Point mutations in an antibody Fv modeled against a lipoyl-binding domain-containing protein

The target was a lipoyl-binding domain-containing protein from Candidatus Buchananbacteria.

Target sequence: MIGQQGNFIWAIIPRYKRKVRPAPSSGKFIPRRQLLEPVAEKDIVAELIGADEKHELISAQWTGVVLTIAPPSQMQAGQKMYTIGIPV

Starting Fv, numbered sequentially along each chain: VH: QVQLVQSGAEVKKPGASVKLSCKASGFTFKRSVISWVRQAPGQGLEWMGEILMALGSTNYAQKFQGRVTITADTSTSTAYMELSSLRSEDTAVYYCARNLVGQDSETDRIYLLGLDSWGQGTLVTVSS VL: DIQMTQSPSSLSASVGDKVTITCHASQGISSFLAWYQQKPGKAPKPLIYAASNLASGVPSRFSGGGSGADYTLTISSLQPEDFATYYCQQLYISPWTFGQGTKVEIK

Here is the predicted structure of the unmutated complex.
């Protein structure tokens, strides 16, 4: 992967833990946070709306910074929703 | 409307320090990346460093390492740049600017894409 | 550090001319390149990001292209307000270096 060089996040935050949050079920994904937004544990990060129209609120399991977050989209269970960076 | 308003012009003697401010409005300061760029009279642009607000993390050009300190106060949405041990060649207009941030969803990478909003500039004159 | 070399350093052109400015990087930068316009006494304005994407509010006569280490900024029909100095900047490897500038002057 040639894009590793010059990644600004690696230049600024060389020591962090990356925590990936996969979708717990299939459904329509609605992000509620933006890139580089600080979040605390239990903060709502997204919603997942299943085929049965039930809304599942997705809470942060970690305090950190949103490093990536998917756009509004149809998701499958296990698909990456977002990544939180935790400074070490 | 994105706006960056910088502090006023400074006149300094060699060996002194200067601390410039850059007040932001019209965007979420806490999730921004603010950069500092200078331009000596009649010369091109020179990147000095940046701060990632979310973590308070800084990155400096090696040329300025040890002389530059970039900080921020998120409660006032203000970034600061301090340059120490000033010399006549530090005479320049100093700009703050916001970096455009993108993501690569496949690699979990955040990228800087360019300075999409600039302050008006602050002239610092260093003379004996 | 990645060196950015612009060509030409200056040029004279008339309103309506097509103008092309090049920017050469000392290594490939994978399209992590921005272009800026600066008029005397003013802060730079963003023109192009990621080599080819127009910044907000930039007229369509501006376009960017290139890949690898070689990039271009094109003004398809020069207007009176386009007489300025133009800078490229790479955002691939820190420090985020600028080219030396290209001054576009009225003929």
């Amino acid at each position: 992967m040639i894009g590793q060089q010059g990644n600004f996040i690696w230049a600024i935050i060389p020591r962090y833990k990356r925590k990936v949050r996969p979708a717990p079920s299939s459904g329509k994904f609605i992000p509620r946070r933006q890139l580089l937004e600080p979040v605390a544990e239990k903060d709502i990060v997204a919603e997942l709306i299943g085929a049965d129209e039930k809304h599942e609120l997705i809470s942060a399991q970690w305090t950190g910074v949103v490093l990536t977050i998917a756009p509004p989209s149809q998701m499958q269970a296990g698909q990456k929703m977002y990544t939180i960076g935790i400074p070490v | 409307q994105v706006q960056l308003v910088q502090s006023g012009a400074e006149v300094k003697k060699p060996g002194a320090s200067v601390k410039l401010s850059c007040k932001a409005s019209g965007f979420t300061f806490k999730r921004s990346v603010i950069s500092w760029v200078r331009q000596a009279p009649g010369q091109g642009l020179e990147w000095m460093g940046e701060i990632l607000m979310a973590l308070g993390s800084t990155n400096y050009a090696q040329k300025f390492q040890g002389r530059v300190t970039i900080t921020a106060d998120t409660s006032t949405s203000t970034a600061y740049m301090e340059l120490s041990s000033l010399r006549s060649e530090d005479t320049a207009v100093y700009y703050c600017a916001r970096n455009l941030v993108g993501q690569d969803s496949e690699t979990d990478r955040i990228y800087l894409l360019g300075l999409d909003s600039w302050g008006q500039g602050t002239l610092v004159t260093v003379s004996s | 550090d990645i060196q950015m070399t612009q060509s030409p350093s200056s040029l004279s052109a008339s309103v309506g001319d097509k103008v092309t400015i090049t920017c050469h990087a000392s290594q490939g930068i994978s399209s992590f390149l921005a272009w800026y316009q600066q008029k005397p006494g003013k802060a730079p304005k963003p023109l192009i990001y990621a080599a080819s994407n127009l910044a907000s509010g930039v007229p369509s006569r501006f376009s960017g292209g290139g890949s690898g280490a070689d990039y271009t900024l094109t003004i398809s029909s020069l207007q009176p307000e386009d007489f300025a100095t133009y800078y490229c900047q790479q955002l691939y490897i820190s420090p985020w270096t600028f080219g030396q500038g290209t001054k576009v002057e009225i003929k």

All complexes were modeled, and the binding outcomes drawn from them are predictions, not measurements.

The first candidate carried heavy-chain Q103Y in CDR-H3. Q103 lay against target L35 and T68 and hydrogen-bonded to the backbone of target I69. The predicted effect was reduced target engagement relative to the template, meaning the best design so far, here the starting Fv. The tyrosine could not be placed reliably, but a rigid ring may have been unable to reproduce glutamine's fit against the backbone.

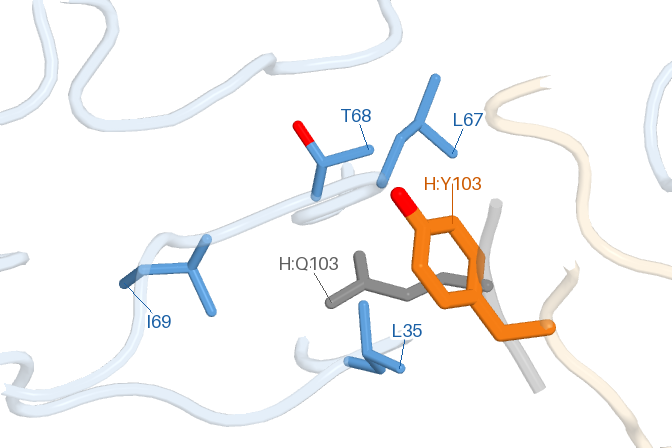
Heavy-chain Q103Y with target L35, L67, T68 and I69, showing the old side chain in gray, the new one in orange and target residues in blue. Dashes in these pictures mark polar contacts in a single prediction; some don't hold up in repeat predictions, and the text doesn't count them.

Heavy-chain Q103F replaced the same glutamine, and its hydrogen-bonding amide, with a nonpolar ring. The prediction was that this candidate would bind less avidly than the template. Its pose was also uncertain, although the shared result suggested that the difficulty lay in aromatic bulk or the missing amide, not in tyrosine's hydroxyl.

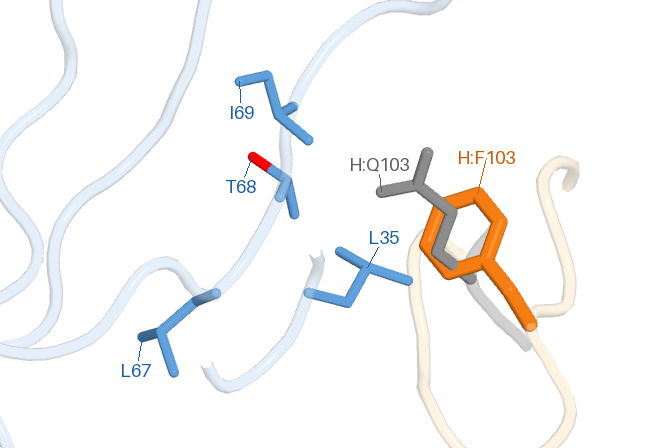
Heavy-chain Q103F with target L35, L67, T68 and I69.

Light-chain W96L shrank a CDR-L3 residue that only grazed target F8. Relative to the template, it seemed to leave predicted complex formation unaffected, and it was not kept. The leucine's position was unresolved, but the large indole apparently contributed little that a smaller hydrophobic group could not.

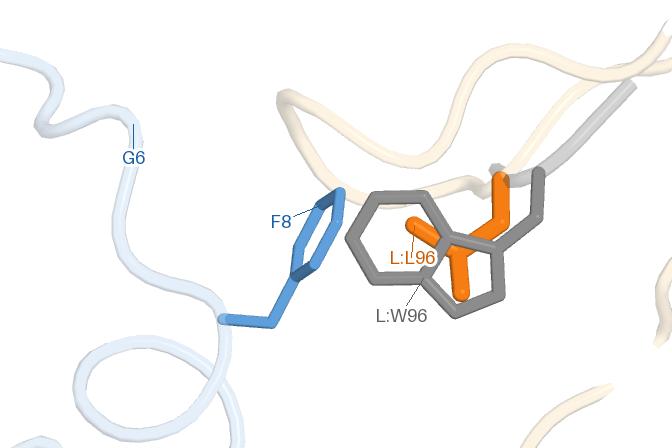
Light-chain W96L with target G6 and F8.

Heavy-chain Q103R put a positive charge where glutamine met target L35, T68 and I69. It left the computed stability of the complex essentially unchanged, and Q103 stayed. No dependable pose emerged. Like glutamine, arginine is flexible and donates hydrogen bonds, which may explain why it was tolerated where the rings were not.

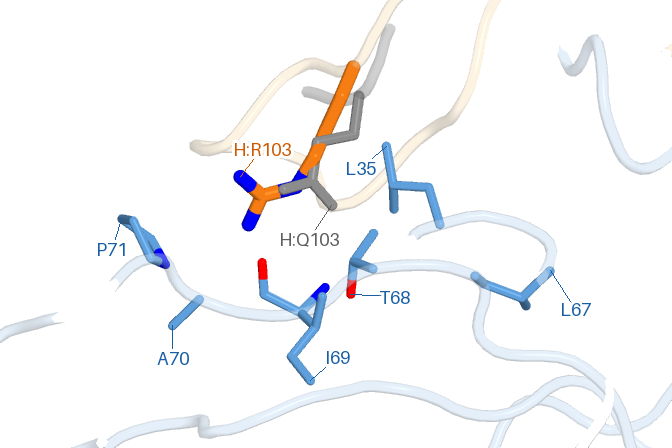
Heavy-chain Q103R with target L35 and L67 through P71.

Light-chain I93N exchanged a hydrophobic CDR-L3 residue, which had no consistent target contact, for an amide of similar size. The swap was predicted to yield a stronger binder, and this candidate became the template. N93 rested against target Q5. Elsewhere, heavy-chain K30 gained a salt bridge to target E37, and heavy-chain E50 shifted from target I12 to F8. Asparagine plausibly suited the polar loop around target Q5 better than isoleucine did.

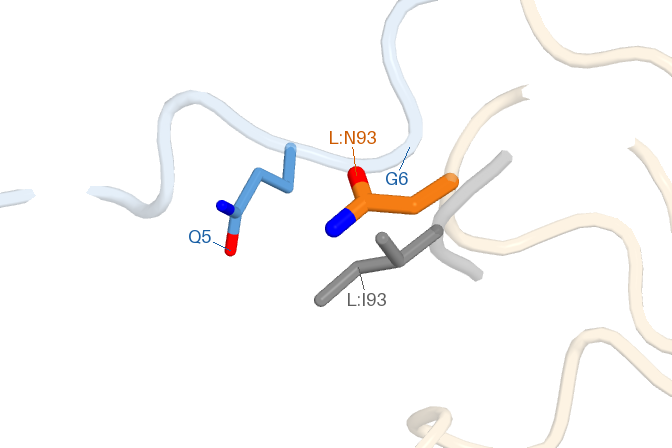
Light-chain I93N with target Q5 and G6.

Heavy-chain T107F enlarged a CDR-H3 residue that brushed target I2. With it in place, predicted binding was about the same as for the template, which was retained. The ring found no lasting partner and so probably added no useful buried surface. Contacts of heavy-chain K30 with target E37 and of heavy-chain S57 with target I12 disappeared at no evident cost.

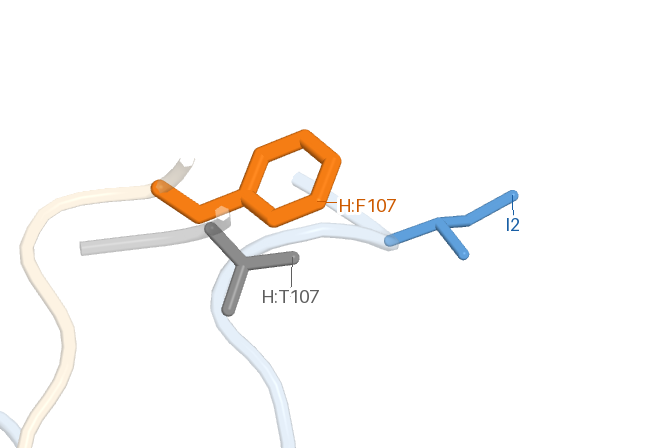
Heavy-chain T107F with target I2.

Heavy-chain E50Y altered a CDR-H2 glutamate that sat against F8 in a target helix. Computed target engagement was greatly reduced relative to the template. The tyrosine had no reliable pose, so its contacts offered no explanation. One possibility is that the ring crowded the helix, which several neighboring binder residues also held.

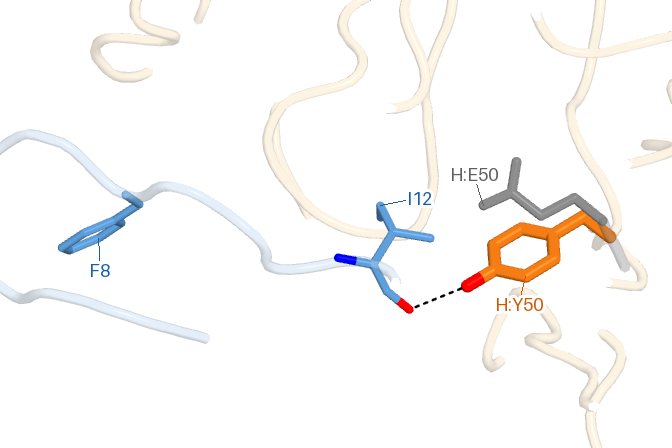
Heavy-chain E50Y with target F8 and I12.

Light-chain N93S shortened the recently adopted asparagine next to target Q5. With serine, the Fv was expected to bind less avidly, so N93 was kept. S93 made no persistent contact, heavy-chain K30 lost its salt bridge to target E37, and heavy-chain Y111 parted from target G6. Since both isoleucine and serine fell short of asparagine, the position seemed to need polarity and reach together.

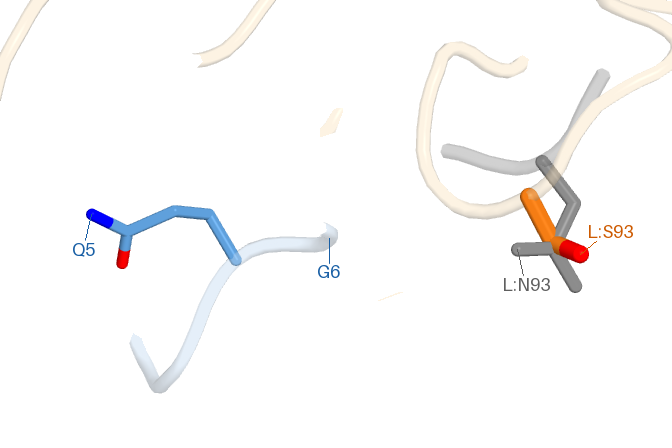
Light-chain N93S with target Q5 and G6.

Heavy-chain S105F placed an aromatic ring in CDR-H3, where the template's serine made only glancing contact with target K80. The mutation appeared to favor complex formation in the models and was carried forward. F105 nestled against target T68, I69, A70, K80 and M81, and its backbone hydrogen-bonded to K80. The ring probably covered nonpolar surface that serine was too small to reach. Heavy-chain Y111 and the light-chain Y92 backbone also engaged target N7, while heavy-chain K30 and V33 let go of target E37 and F8, respectively.

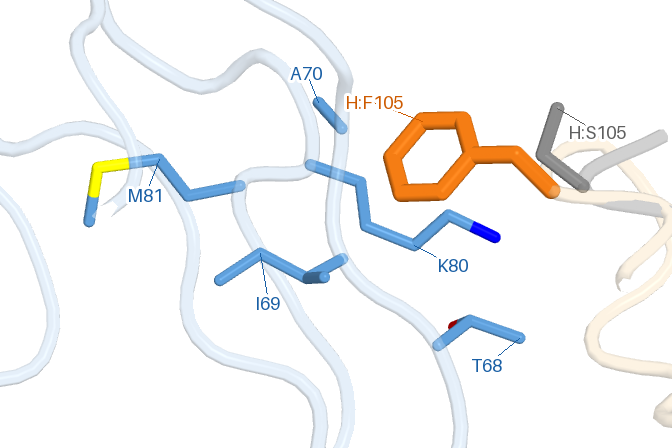
Heavy-chain S105F with target T68, I69, A70, K80 and M81.

Heavy-chain L52V trimmed a CDR-H2 leucine that touched target I12, I13 and L36. The modeled complex was about as stable as before, and L52 remained. Valine contacted target I9 instead, while heavy-chain L55 picked up target I12. This hydrophobic patch seemed able to repack around a smaller aliphatic residue without net gain or loss.

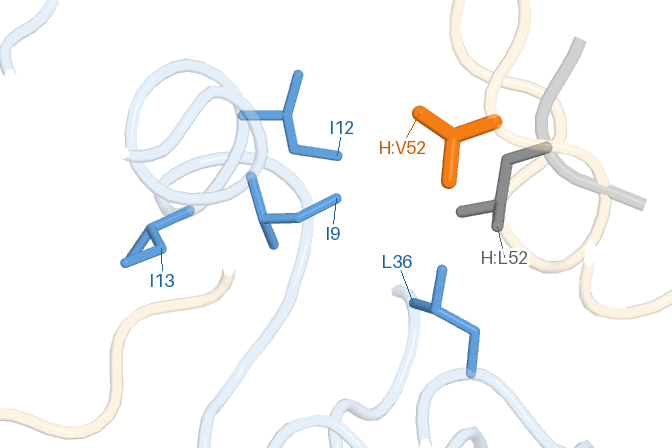
Heavy-chain L52V with target I9, I12, I13 and L36.

Heavy-chain V101W introduced a much larger side chain at a CDR-H3 position resting on target L35 and L36. The exchange was predicted to leave the Fv a weaker binder and was discarded. Tryptophan reached only the same target residues as valine. Its extra volume thus bought no new partners and may have strained a site that was already filled.

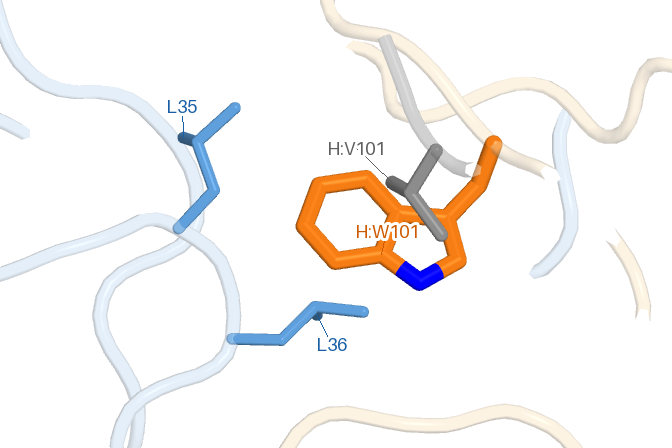
Heavy-chain V101W with target L35 and L36.

Heavy-chain T58V replaced a hydroxyl with a methyl group in CDR-H2, where threonine lightly touched target A11 and I12. With valine in place, computed binding roughly matched that of the template, which stayed as it was. V58 did not consistently meet the target, suggesting a position too peripheral for this change in polarity to matter.

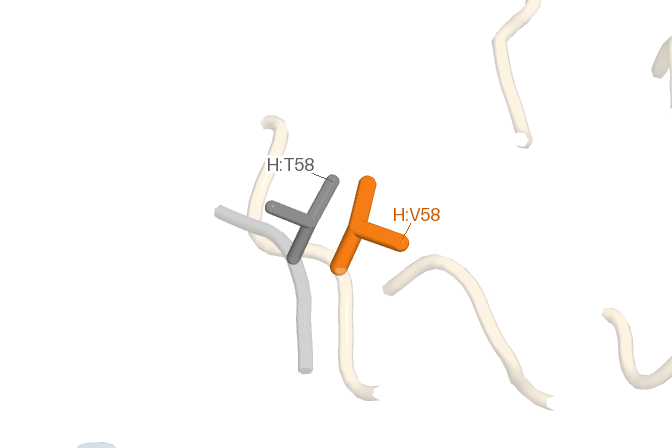
Heavy-chain T58V, with no target residue near enough to be drawn.

Heavy-chain K30Q removed the charge from a CDR-H1 lysine that, in this template, leaned on target P38. Predicted target engagement was comparable to the template's, and the mutation was not adopted. Q30 only skimmed target L36 and P38. The lysine had no salt bridge at this stage, so there was presumably little to lose.

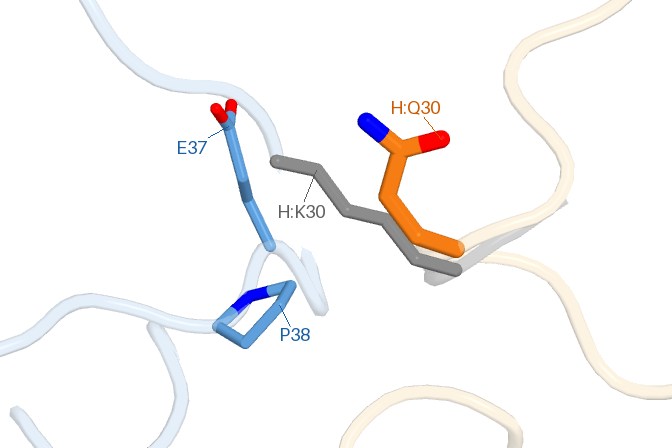
Heavy-chain K30Q with target E37 and P38.

Heavy-chain I110P changed a CDR-H3 residue that lay against target I9, L35, L36 and L67 and shared a backbone hydrogen bond with I9. Relative to the template, it strongly favored predicted complex formation, and this candidate became the new template. P110 kept those hydrophobic partners and added target F8, although the hydrogen bond was gone. Heavy-chain K30 regained its salt bridge to target E37 while approaching the like-charged target R33, and heavy-chain Y111 left target N7. Proline restricts the backbone, so it may have held the loop in a shape suited to this nonpolar surface, outweighing the lost bond.

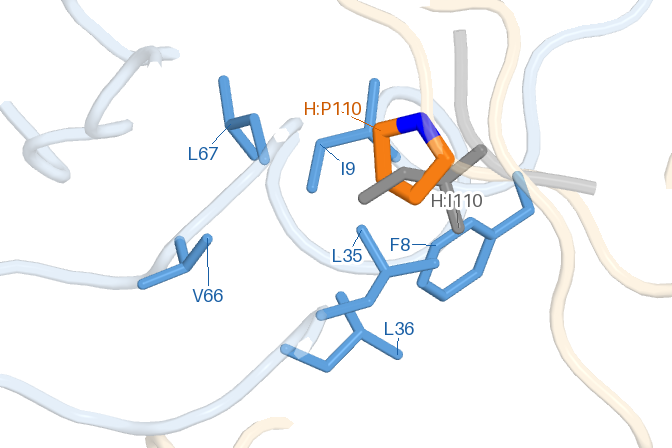
Heavy-chain I110P with target F8, I9, L35, L36, V66 and L67.

Heavy-chain L112M made a CDR-H3 side chain adjoining target F8 longer and more flexible. It left the predicted stability of the complex about the same, and L112 was retained. Methionine still met target F8, while heavy-chain V101 traded target L35 for F8. Either medium-sized hydrophobic residue seemed adequate against the aromatic ring.

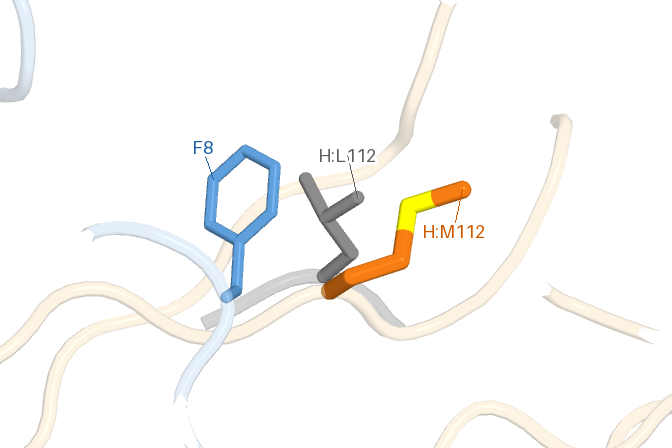
Heavy-chain L112M with target F8.

Heavy-chain Y111R substituted a charged side chain for a CDR-H3 tyrosine in marginal contact with target F8. The resulting Fv was computed to be a weaker binder and was set aside. R111 found no regular partner, and heavy-chain K30 moved away from target R33 and E37. New contacts from heavy-chain R31, L55 and T107 to target Q34, Y16 and R18, respectively, did not compensate. These shifts did not clearly explain the result; the tyrosine may have helped support the loop's shape.

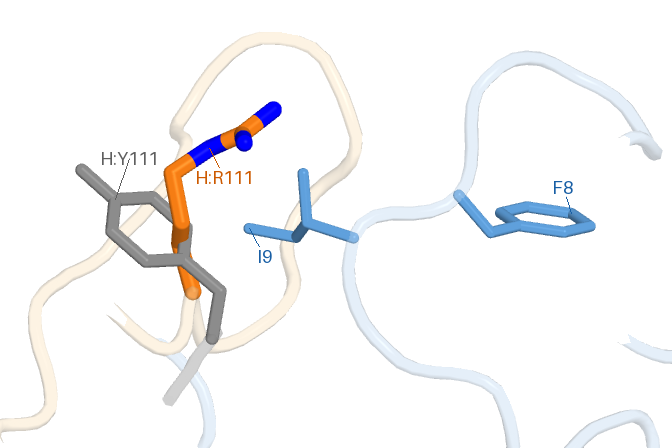
Heavy-chain Y111R with target F8 and I9.

Heavy-chain K30Y replaced the CDR-H1 lysine, which now touched target P38, formed a salt bridge with E37 and lay near R33. With tyrosine in place, predicted binding was about the same, and the template stood. Y30 still lay against target E37 and P38, so losing both the attraction and the repulsion may have evened out. Heavy-chain R31 and light-chain F32 gained contacts with target Q34 and Q5, respectively, whereas heavy-chain F105 lost target K80 and M81 and heavy-chain P110 lost target L35.

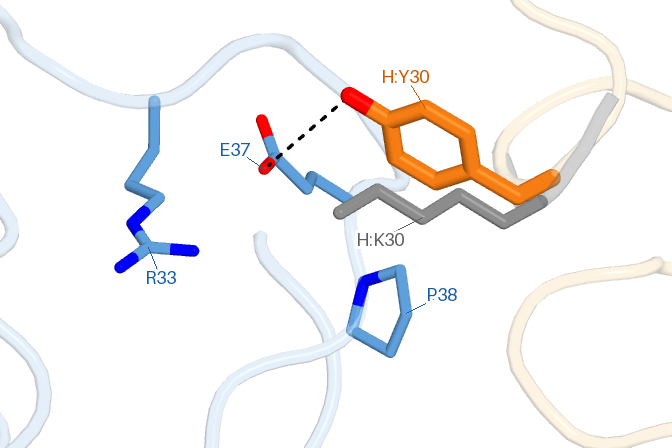
Heavy-chain K30Y with target R33, E37 and P38.

The best design overall combined light-chain I93N with heavy-chain S105F and I110P. It was predicted to bind far better than the starting Fv, and its interface was modeled with confidence.

Final sequence: VH: QVQLVQSGAEVKKPGASVKLSCKASGFTFKRSVISWVRQAPGQGLEWMGEILMALGSTNYAQKFQGRVTITADTSTSTAYMELSSLRSEDTAVYYCARNLVGQDFETDRPYLLGLDSWGQGTLVTVSS VL: DIQMTQSPSSLSASVGDKVTITCHASQGISSFLAWYQQKPGKAPKPLIYAASNLASGVPSRFSGGGSGADYTLTISSLQPEDFATYYCQQLYNSPWTFGQGTKVEIK

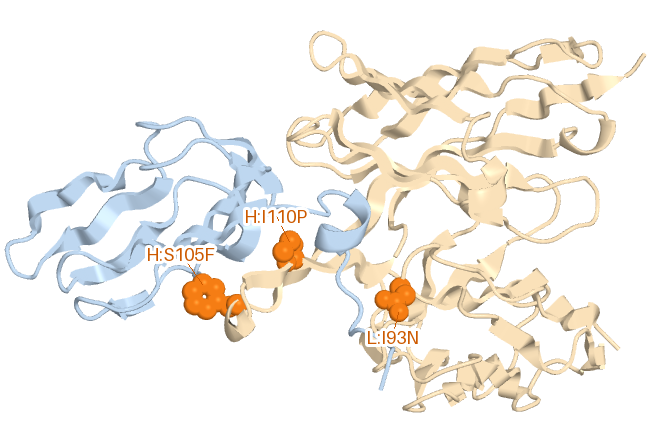
The whole final complex, with the target in pale blue, the binder in pale orange and the side chains that differ from the start as orange spheres.

Taken together, the predictions favored a binder whose CDR-H3 fitted closely over the target's nonpolar surfaces. The largest gain came from proline at heavy-chain 110, against target F8, I9, L35, L36 and L67, and another from phenylalanine at heavy-chain 105, over target T68 to A70, K80 and M81. Around these, the models preferred compact valine at heavy-chain 101 and a flexible hydrogen-bond donor at heavy-chain 103, and accepted modest hydrophobic exchanges at heavy-chain 52 and 112. Asparagine was favored at light-chain 93, although in the final model its neighbor Y92 made the contact with target Q5.

Several untested positions also carried the modeled interface. Heavy-chain D108 formed salt bridges with target R18 and K80, heavy-chain R31 hydrogen-bonded to the target L35 backbone, and heavy-chain A54 and L55 covered target V65. The mutations tried at heavy-chain 30, 58 and 107 and light-chain 96 made little predicted difference, and the salt bridge to target E37 appeared dispensable. The predictions argued against serine at light-chain 93, arginine in place of heavy-chain Y111, and aromatic bulk where a smaller residue already fitted, at heavy-chain 101, 103 and especially 50.